Edits to a minibinder for pyridoxine/pyridoxamine 5'-phosphate oxidase

The target was pyridoxine/pyridoxamine 5'-phosphate oxidase from Myxococcus xanthus.

Target sequence: MHTCRAPFMLHRVMIPPDPIQRFAELFERAKQAIAVDPNAMVVATVGDDGRPSARVVLLKDFDARGFVFYTNHESRKGREARAHPYAALCFYWQPLNEQVRVEGRVERVTDAEADAYFQSRARGSQVGAWASLQSQPLATREELEARVAEVEQKYAGQPVPRPPHWSGFRVVPDRIEFWHAQESRLHDRHVYLREDGGWRTQMLYP

Starting binder: GYTKEDLEEGAELAKKALKVAQEKKDKELSNIASQFIWGFEIRAEPFGDADSELVAEDDIEKLFKLLEKFIKEVRKKYGNNV

Folding the sequences together gives this model.
Amino acid sequence: MHTCRAPFMLHRVMIPPDPIQRFAELFERAKQAIAVDPNAMVVATVGDDGRPSARVVLLKDFDARGFVFYTNHESRKGREARAHPYAALCFYWQPLNEQVRVEGRVERVTDAEADAYFQSRARGSQVGAWASLQSQPLATREELEARVAEVEQKYAGQPVPRPPHWSGFRVVPDRIEFWHAQESRLHDRHVYLREDGGWRTQMLYP
Amino acid sequence: GYTKEDLEEGAELAKKALKVAQEKKDKELSNIASQFIWGFEIRAEPFGDADSELVAEDDIEKLFKLLEKFIKEVRKKYGNNV
């Protein structure tokens, strides 16, 4: 009544089963290797005409539910993500020769999550979120300074509430790829594809 | 809060550190100094649909604190010409 369960499982340990945990470990290495903005990522969104646009944003949180950034929802990225709720993220950590690519649906974070993050920010950042009207084309320095003063006066002596147009997006991943450069140009590409109850993995040609 | 001029001053300090690191052929500190230059310059002149969090006061404050720590490291290693 004995069965041997040895060593078949050791072969599979080379590819971590949880891509979020893999990302977390790699991100800690990135923070150690990169002094400025290790959390910078490109986010690509899609317009009404099917054309992509992309810009750098800062990763602010991540867990098994996905990857979070905060922005003005009336910006181009905000309008596109609301209208066409799919995005791609790209991290490139040159000192590690690592790239991480994430694809998935976009959802808003909860109001509780957005409020908690907003409350954690310095007061000047909170005032700036109200004053900025980021999508508006006609602000001058003097106009912006006047807006800042107006907001500071409006909330003098009390907490600054979160503006309705300022919140977070979560990219809920259904595909995560880890890319590692090799000297011979035979770089490693490990792809995780979401399935019921977990992730399927595969290697891709370089 | 932080002005464009403050961010430009941060970039200039990082450029001084870069010059010292390059004169000493210190590739690691040269790379770090270059990262600070880029970080301050993109915040002084943000690109297009740039993320408003790049210019948020607490992210700028964090960047300045990191720069201060880096400059202390350069001064400890190579003296006070930064």

Every structure and binding outcome described here was computed, and none was measured.

The first candidate changed the binder's Ala50 to Pro and Asp58 to Glu, and scored above the starting design. Asp58, in the third helix, had hydrogen-bonded to the target's Ser125 and Ala122 backbone. The longer Glu kept a bond to Ser125 and formed a salt bridge with the target's Arg121, plausibly thanks to its extra reach. Pro50, in a loop, only grazed the target. The pose also shifted, so neither edit could take sole credit. This became the reference, the design to be edited and compared against next.

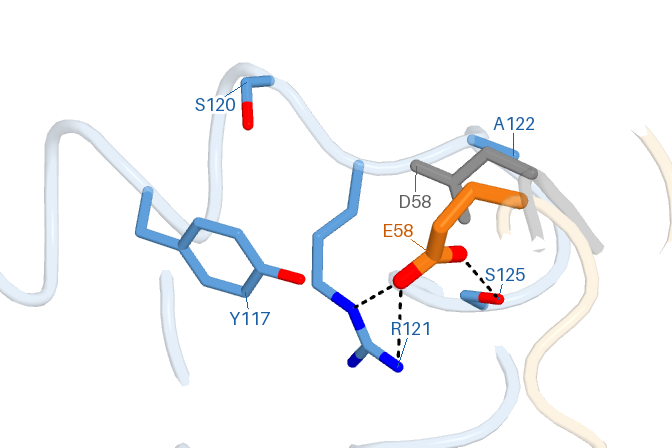
Asp58 to Glu near the target's Arg121, Ala122 and Ser125, with the old side chain gray, the new one orange and target residues blue. These views use one predicted model apiece and draw its polar contacts as dashes; some don't hold up in repeat predictions, and the text doesn't count them.

Next came Gln35 to Glu, Glu53 to Asp, Leu54 to Phe and Asp59 to Glu, which together were superior by the score. Glu35, in the second helix, kept the hydrogen bonds to the backbone of the target's Ala35 and Val36 and added contact with Ile34. In the loop, Asp53 gave up a salt bridge to the target's Lys77 and bonded to its Leu58 backbone. Leu54 had touched only that leucine, whereas Phe54 also reached Asp37 and Val56, suggesting that a broad ring suited this largely nonpolar patch. Glu59 kept the salt bridge to the target's Lys60, though it lay near the like-charged Asp37. All four edits entered the reference.

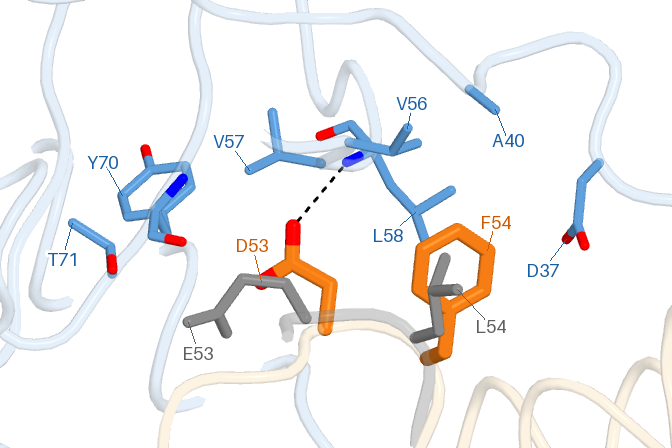
Glu53 to Asp and Leu54 to Phe, with the target's Asp37, Val56, Val57 and Leu58.

With Glu35 to Lys, Phe36 to Val, Glu57 to Ala and Glu58 to Asp, the binder was far less likely to bind, by the model. It could not be placed reliably, so its new contacts were unknown. The edits had altered both residues lying against the target's Ala35 and Val36, and both glutamates bonded to the stretch from Arg121 to Ser125. Disturbing two sites at once may have been too much. The reference was kept.

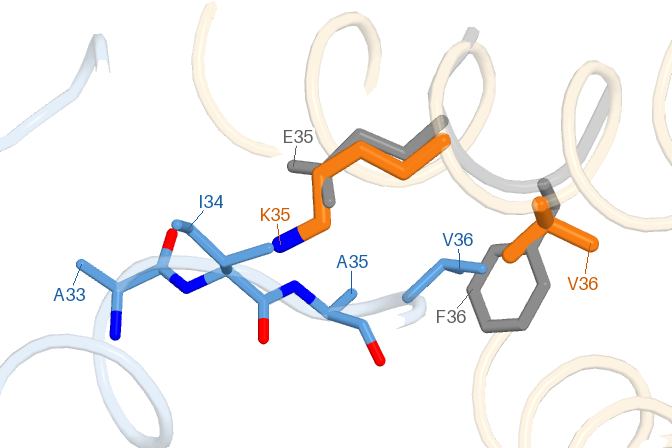
Glu35 to Lys and Phe36 to Val, laid onto the reference pose beside target residues Ala33 to Val36.

Pro50 to Leu with Glu58 to Ile scored far below the reference. Pro50 had come to rest against the target's Ser132, but Leu50 made no lasting contact. Ile58, unable to form a salt bridge or side-chain hydrogen bonds, merely brushed the target's Arg121 and Ser125. The pose shifted, and the binder's Asp53 and Phe54 lost contact with the target's Leu58.

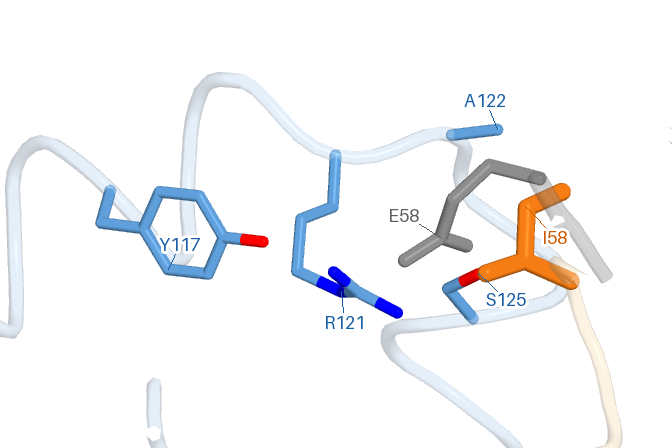
Glu58 to Ile, with the target's Tyr117, Arg121, Ala122 and Ser125.

The single edit Ala56 to Val was far inferior by the score. This loop alanine had lightly touched the target's Arg121 and Ser125, and valine grazed only Arg121. Next door, the binder's Glu57 lost its hydrogen bond to the target's Gly124 backbone. The extra bulk may have unsettled the entry to the third helix, although the contact changes were modest for so large a drop.

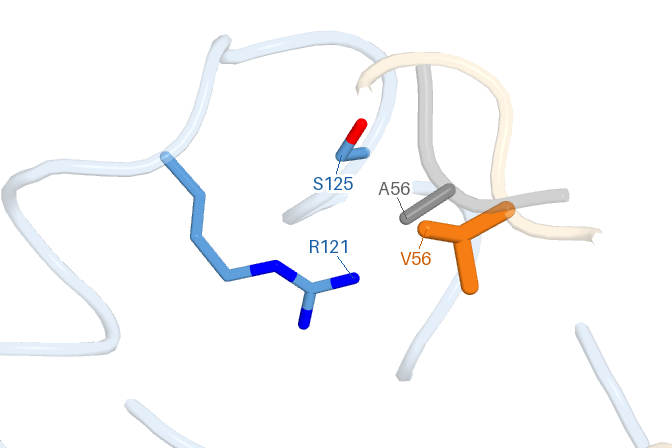
Ala56 to Val beside the target's Arg121 and Ser125.

The candidate carrying Glu35 to Tyr and Arg43 to Met fell far below the reference. The model found no dependable placement for it. Glu35 had bonded to the target's backbone at Ala35 and Val36, and Arg43, further along the same helix, had paired with the target's Asp37. Methionine cannot make that salt bridge, and tyrosine holds its polar group quite differently, so either edit could have contributed.

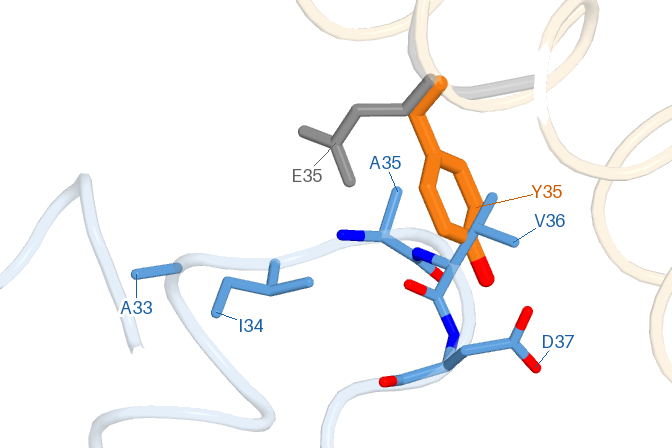
Glu35 to Tyr, laid onto the reference pose near target residues Ala33 to Asp37.

Combining Glu35 to Met, Phe36 to His, Asp53 to Leu and Phe54 to Tyr made binding far less likely, by the model. Met35 and Leu53 still touched the target but lacked the hydrogen bonds their predecessors had made to its backbone. His36 kept contact with the target's Val36 and lost Ala35. In the shifted pose, Tyr54 left the patch around the target's Val56 and Leu58 and only skimmed other residues. Nonpolar contact apparently did not make up for these losses.

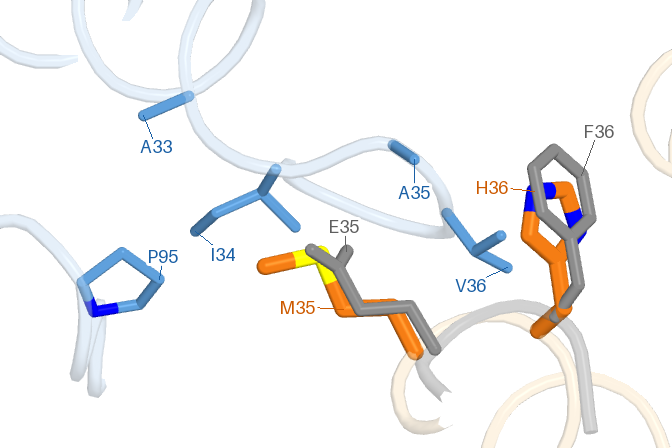
Glu35 to Met and Phe36 to His, with target residues Ala33 to Val36 and Pro95.

Asp51 to Pro and Phe54 to Val gave a candidate inferior by the score. Asp51 had lain against the target's Ser75, while Pro51 had no stable partner. Val54 retained the target's Leu58 but no longer reached Asp37 or Val56, consistent with a need for a larger side chain. New contacts from the binder's Asp49, including a salt bridge to the target's Arg55, were not enough to displace the reference.

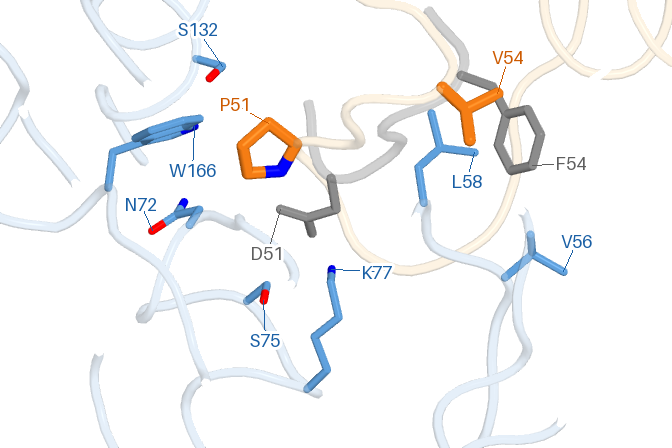
Phe54 to Val and Asp51 to Pro, with the target's Val56, Leu58, Ser75 and Lys77.

Ile32 to Met, Phe36 to Val, Pro50 to Gly and Leu66 to Met together scored far below the reference. Met32 lost a faint contact with the target's Ala35, while Met66, in the third helix, strengthened one. The binder's Val36 hardly reached the target's Val36, and Gly50 lost the contact with Ser132. Salt bridges appeared elsewhere, but thinner packing and a more flexible loop may have outweighed them.

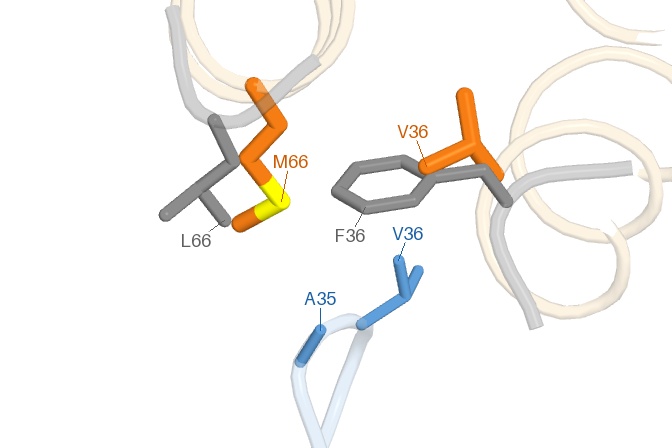
Phe36 to Val and Leu66 to Met near the target's Ala35 and Val36.

A candidate with Asp51 to Glu, Glu57 to Met, Glu58 to Arg and Leu63 to Asp was far less likely to bind, by the model. It adopted a different pose. Glu51 added a salt bridge to the target's Lys77, and Asp63 formed one with Arg141 in place of leucine's contact with Val36. However, Met57 had no steady partner, and Arg58 lay against the like-charged Arg141. Losing both glutamates' bonds around the target's Ser125 probably helped dislodge the helix.

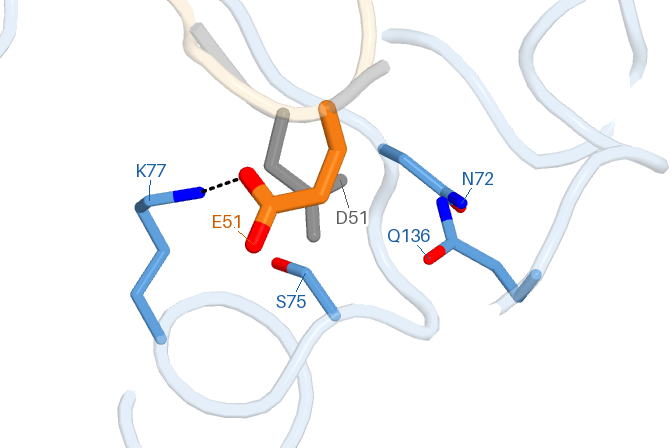
Asp51 to Glu, with the target's Asn72, Ser75, Lys77 and Gln136.

Glu57 to Ala with Glu58 to Arg was likewise far inferior by the score. Ala57 lost the contacts with the target's Ala122, Gly124 and Ser125, and Arg58 only brushed Ser125 as the pose moved. With no other edits present, this candidate showed that the pair mattered to the prediction. A positive charge was presumably a poor match for the target's Arg121.

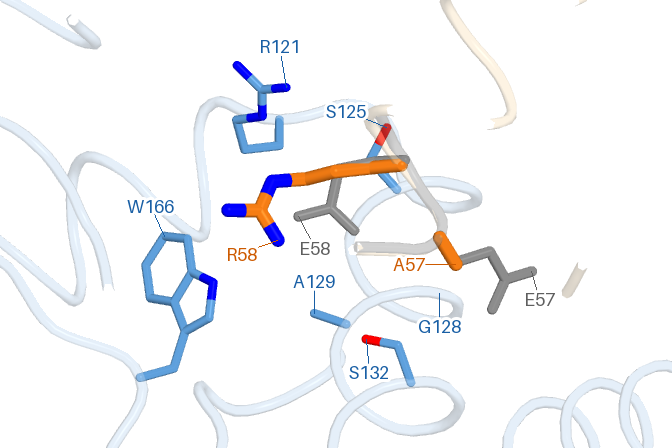
Glu58 to Arg and Glu57 to Ala, with the old binder laid onto the new pose near the target's Arg121 and Ser125.

Changing Phe36 to Met and Glu58 to Ala put the binder far below the reference. Met36 made only glancing contact with the target's Val36. Ala58 hydrogen-bonded to the target's Ser125 through its own backbone but lost Arg121 and Ala122, and the pose shifted. Since alanine brings neither bulk nor charge, the result suggested that avoiding a clash at position 58 was not enough, though Met36 may have shared the blame.

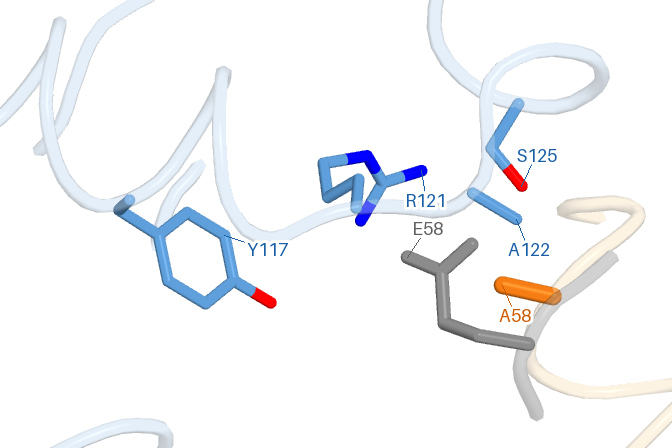
Glu58 to Ala, with the target's Tyr117, Arg121, Ala122 and Ser125.

Pro46 to Asp, on its own, was more likely to bind, by the model. Neither residue made steady contact with the target from this spot in the second helix, so the contacts did not explain the gain. Removing a proline may have relaxed the binder's backbone. Asp46 was carried into the reference.

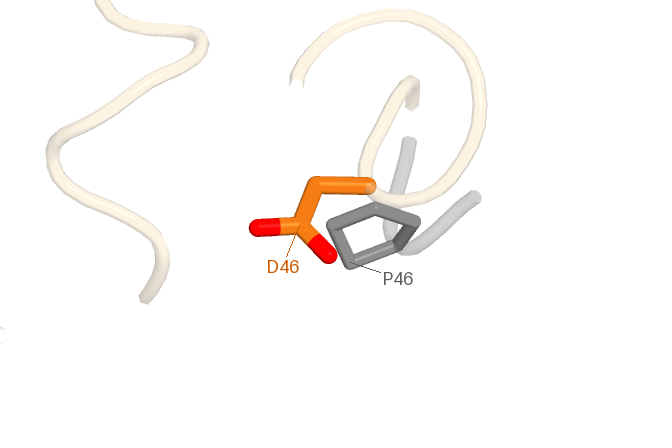
Pro46 to Asp, with no target residue close enough to be drawn.

Asp53 to Asn, Phe54 to Leu, Ala56 to Ile and Glu58 to Arg scored far below the new reference. No trustworthy pose emerged. The edits altered both loop residues that had held the target's Leu58, enlarged position 56 and reversed the charge facing the target's Arg121. Several resembled earlier unfavorable changes, but their effects could not be separated.

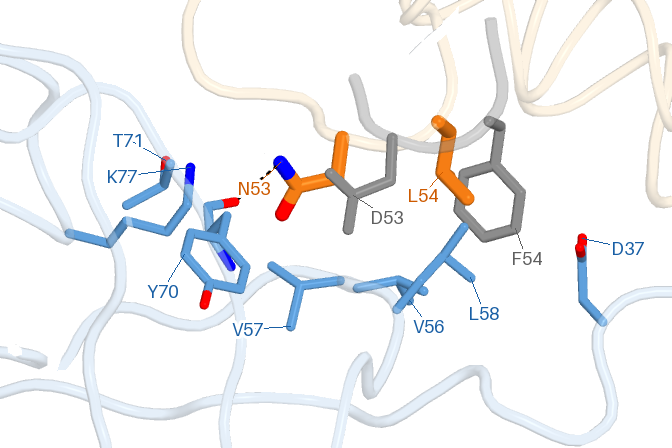
Asp53 to Asn and Phe54 to Leu, with the target's Asp37, Val56, Val57 and Leu58.

By the score, Glu59 to Lys with Leu66 to Ile was far inferior. Lys59 still lay against the target's Leu58 and removed the like-charge pairing with Asp37, but it replaced the salt bridge to Lys60 with a close approach of two positive charges. Ile66, like leucine, scarcely touched the target, making the charge reversal the likelier cause.

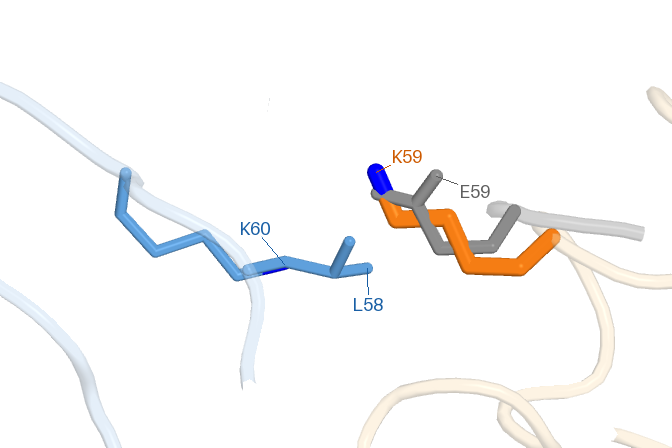
Glu59 to Lys beside the target's Leu58 and Lys60.

Ala56 to Leu with Leu66 to Met left the binder far less likely to bind, by the model. Met66 settled against the target's Val36, but Leu56 lost alanine's light contacts and the pose shifted. As with valine at position 56, the binder's Glu57 lost its bond to the target's Gly124 backbone, again suggesting little tolerance for bulk there.

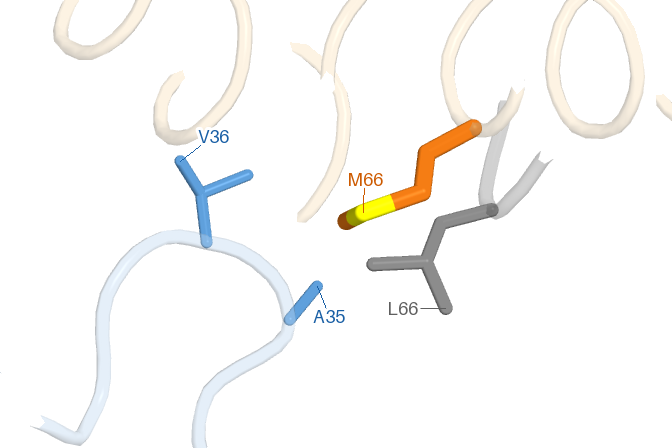
Leu66 to Met near the target's Ala35 and Val36.

The best design was therefore the reference that included Asp46. It scored far above the start and had a confidently predicted interface. Its edits were Gln35 to Glu, Pro46 to Asp, Ala50 to Pro, Glu53 to Asp, Leu54 to Phe, Asp58 to Glu and Asp59 to Glu.

Final binder: GYTKEDLEEGAELAKKALKVAQEKKDKELSNIASEFIWGFEIRAEDFGDPDSDFVAEEEIEKLFKLLEKFIKEVRKKYGNNV

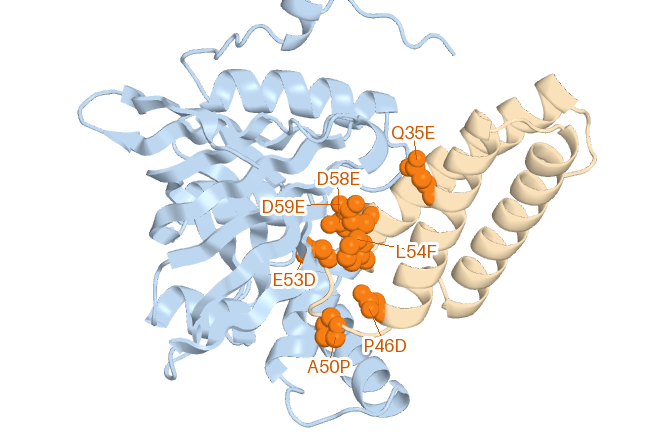
The final complex, with the target pale blue, the binder pale orange and side chains differing from the start as orange spheres.

The predictions favored a binder that held three parts of this target. At the target's loop from Ile34 to Asp37, they favored Glu35 for hydrogen bonds to the backbone, nonpolar Phe36 and Leu63 against Val36, and Arg43 opposite Asp37. Along the strand from Val56 to Lys60, they favored a short hydrogen-bonding Asp53, an aromatic Phe54 and an acidic residue at 59. From the target's Arg121 to Ser125, they favored Glu57 and Glu58, with a small Ala56 just before them. Pro50 added contact with the target's Ser132, and Asp was preferred to Pro at 46, away from the interface.

The predictions disfavored positive charge at binder positions 58 and 59, bulk at 56, smaller side chains at 36 and 54, and nonpolar replacements for the hydrogen-bonding residues. New salt bridges elsewhere did not rescue such candidates. Only the edits at 46 and 56 were tested alone, so the other preferences were inferred from combined edits and their modelled contacts.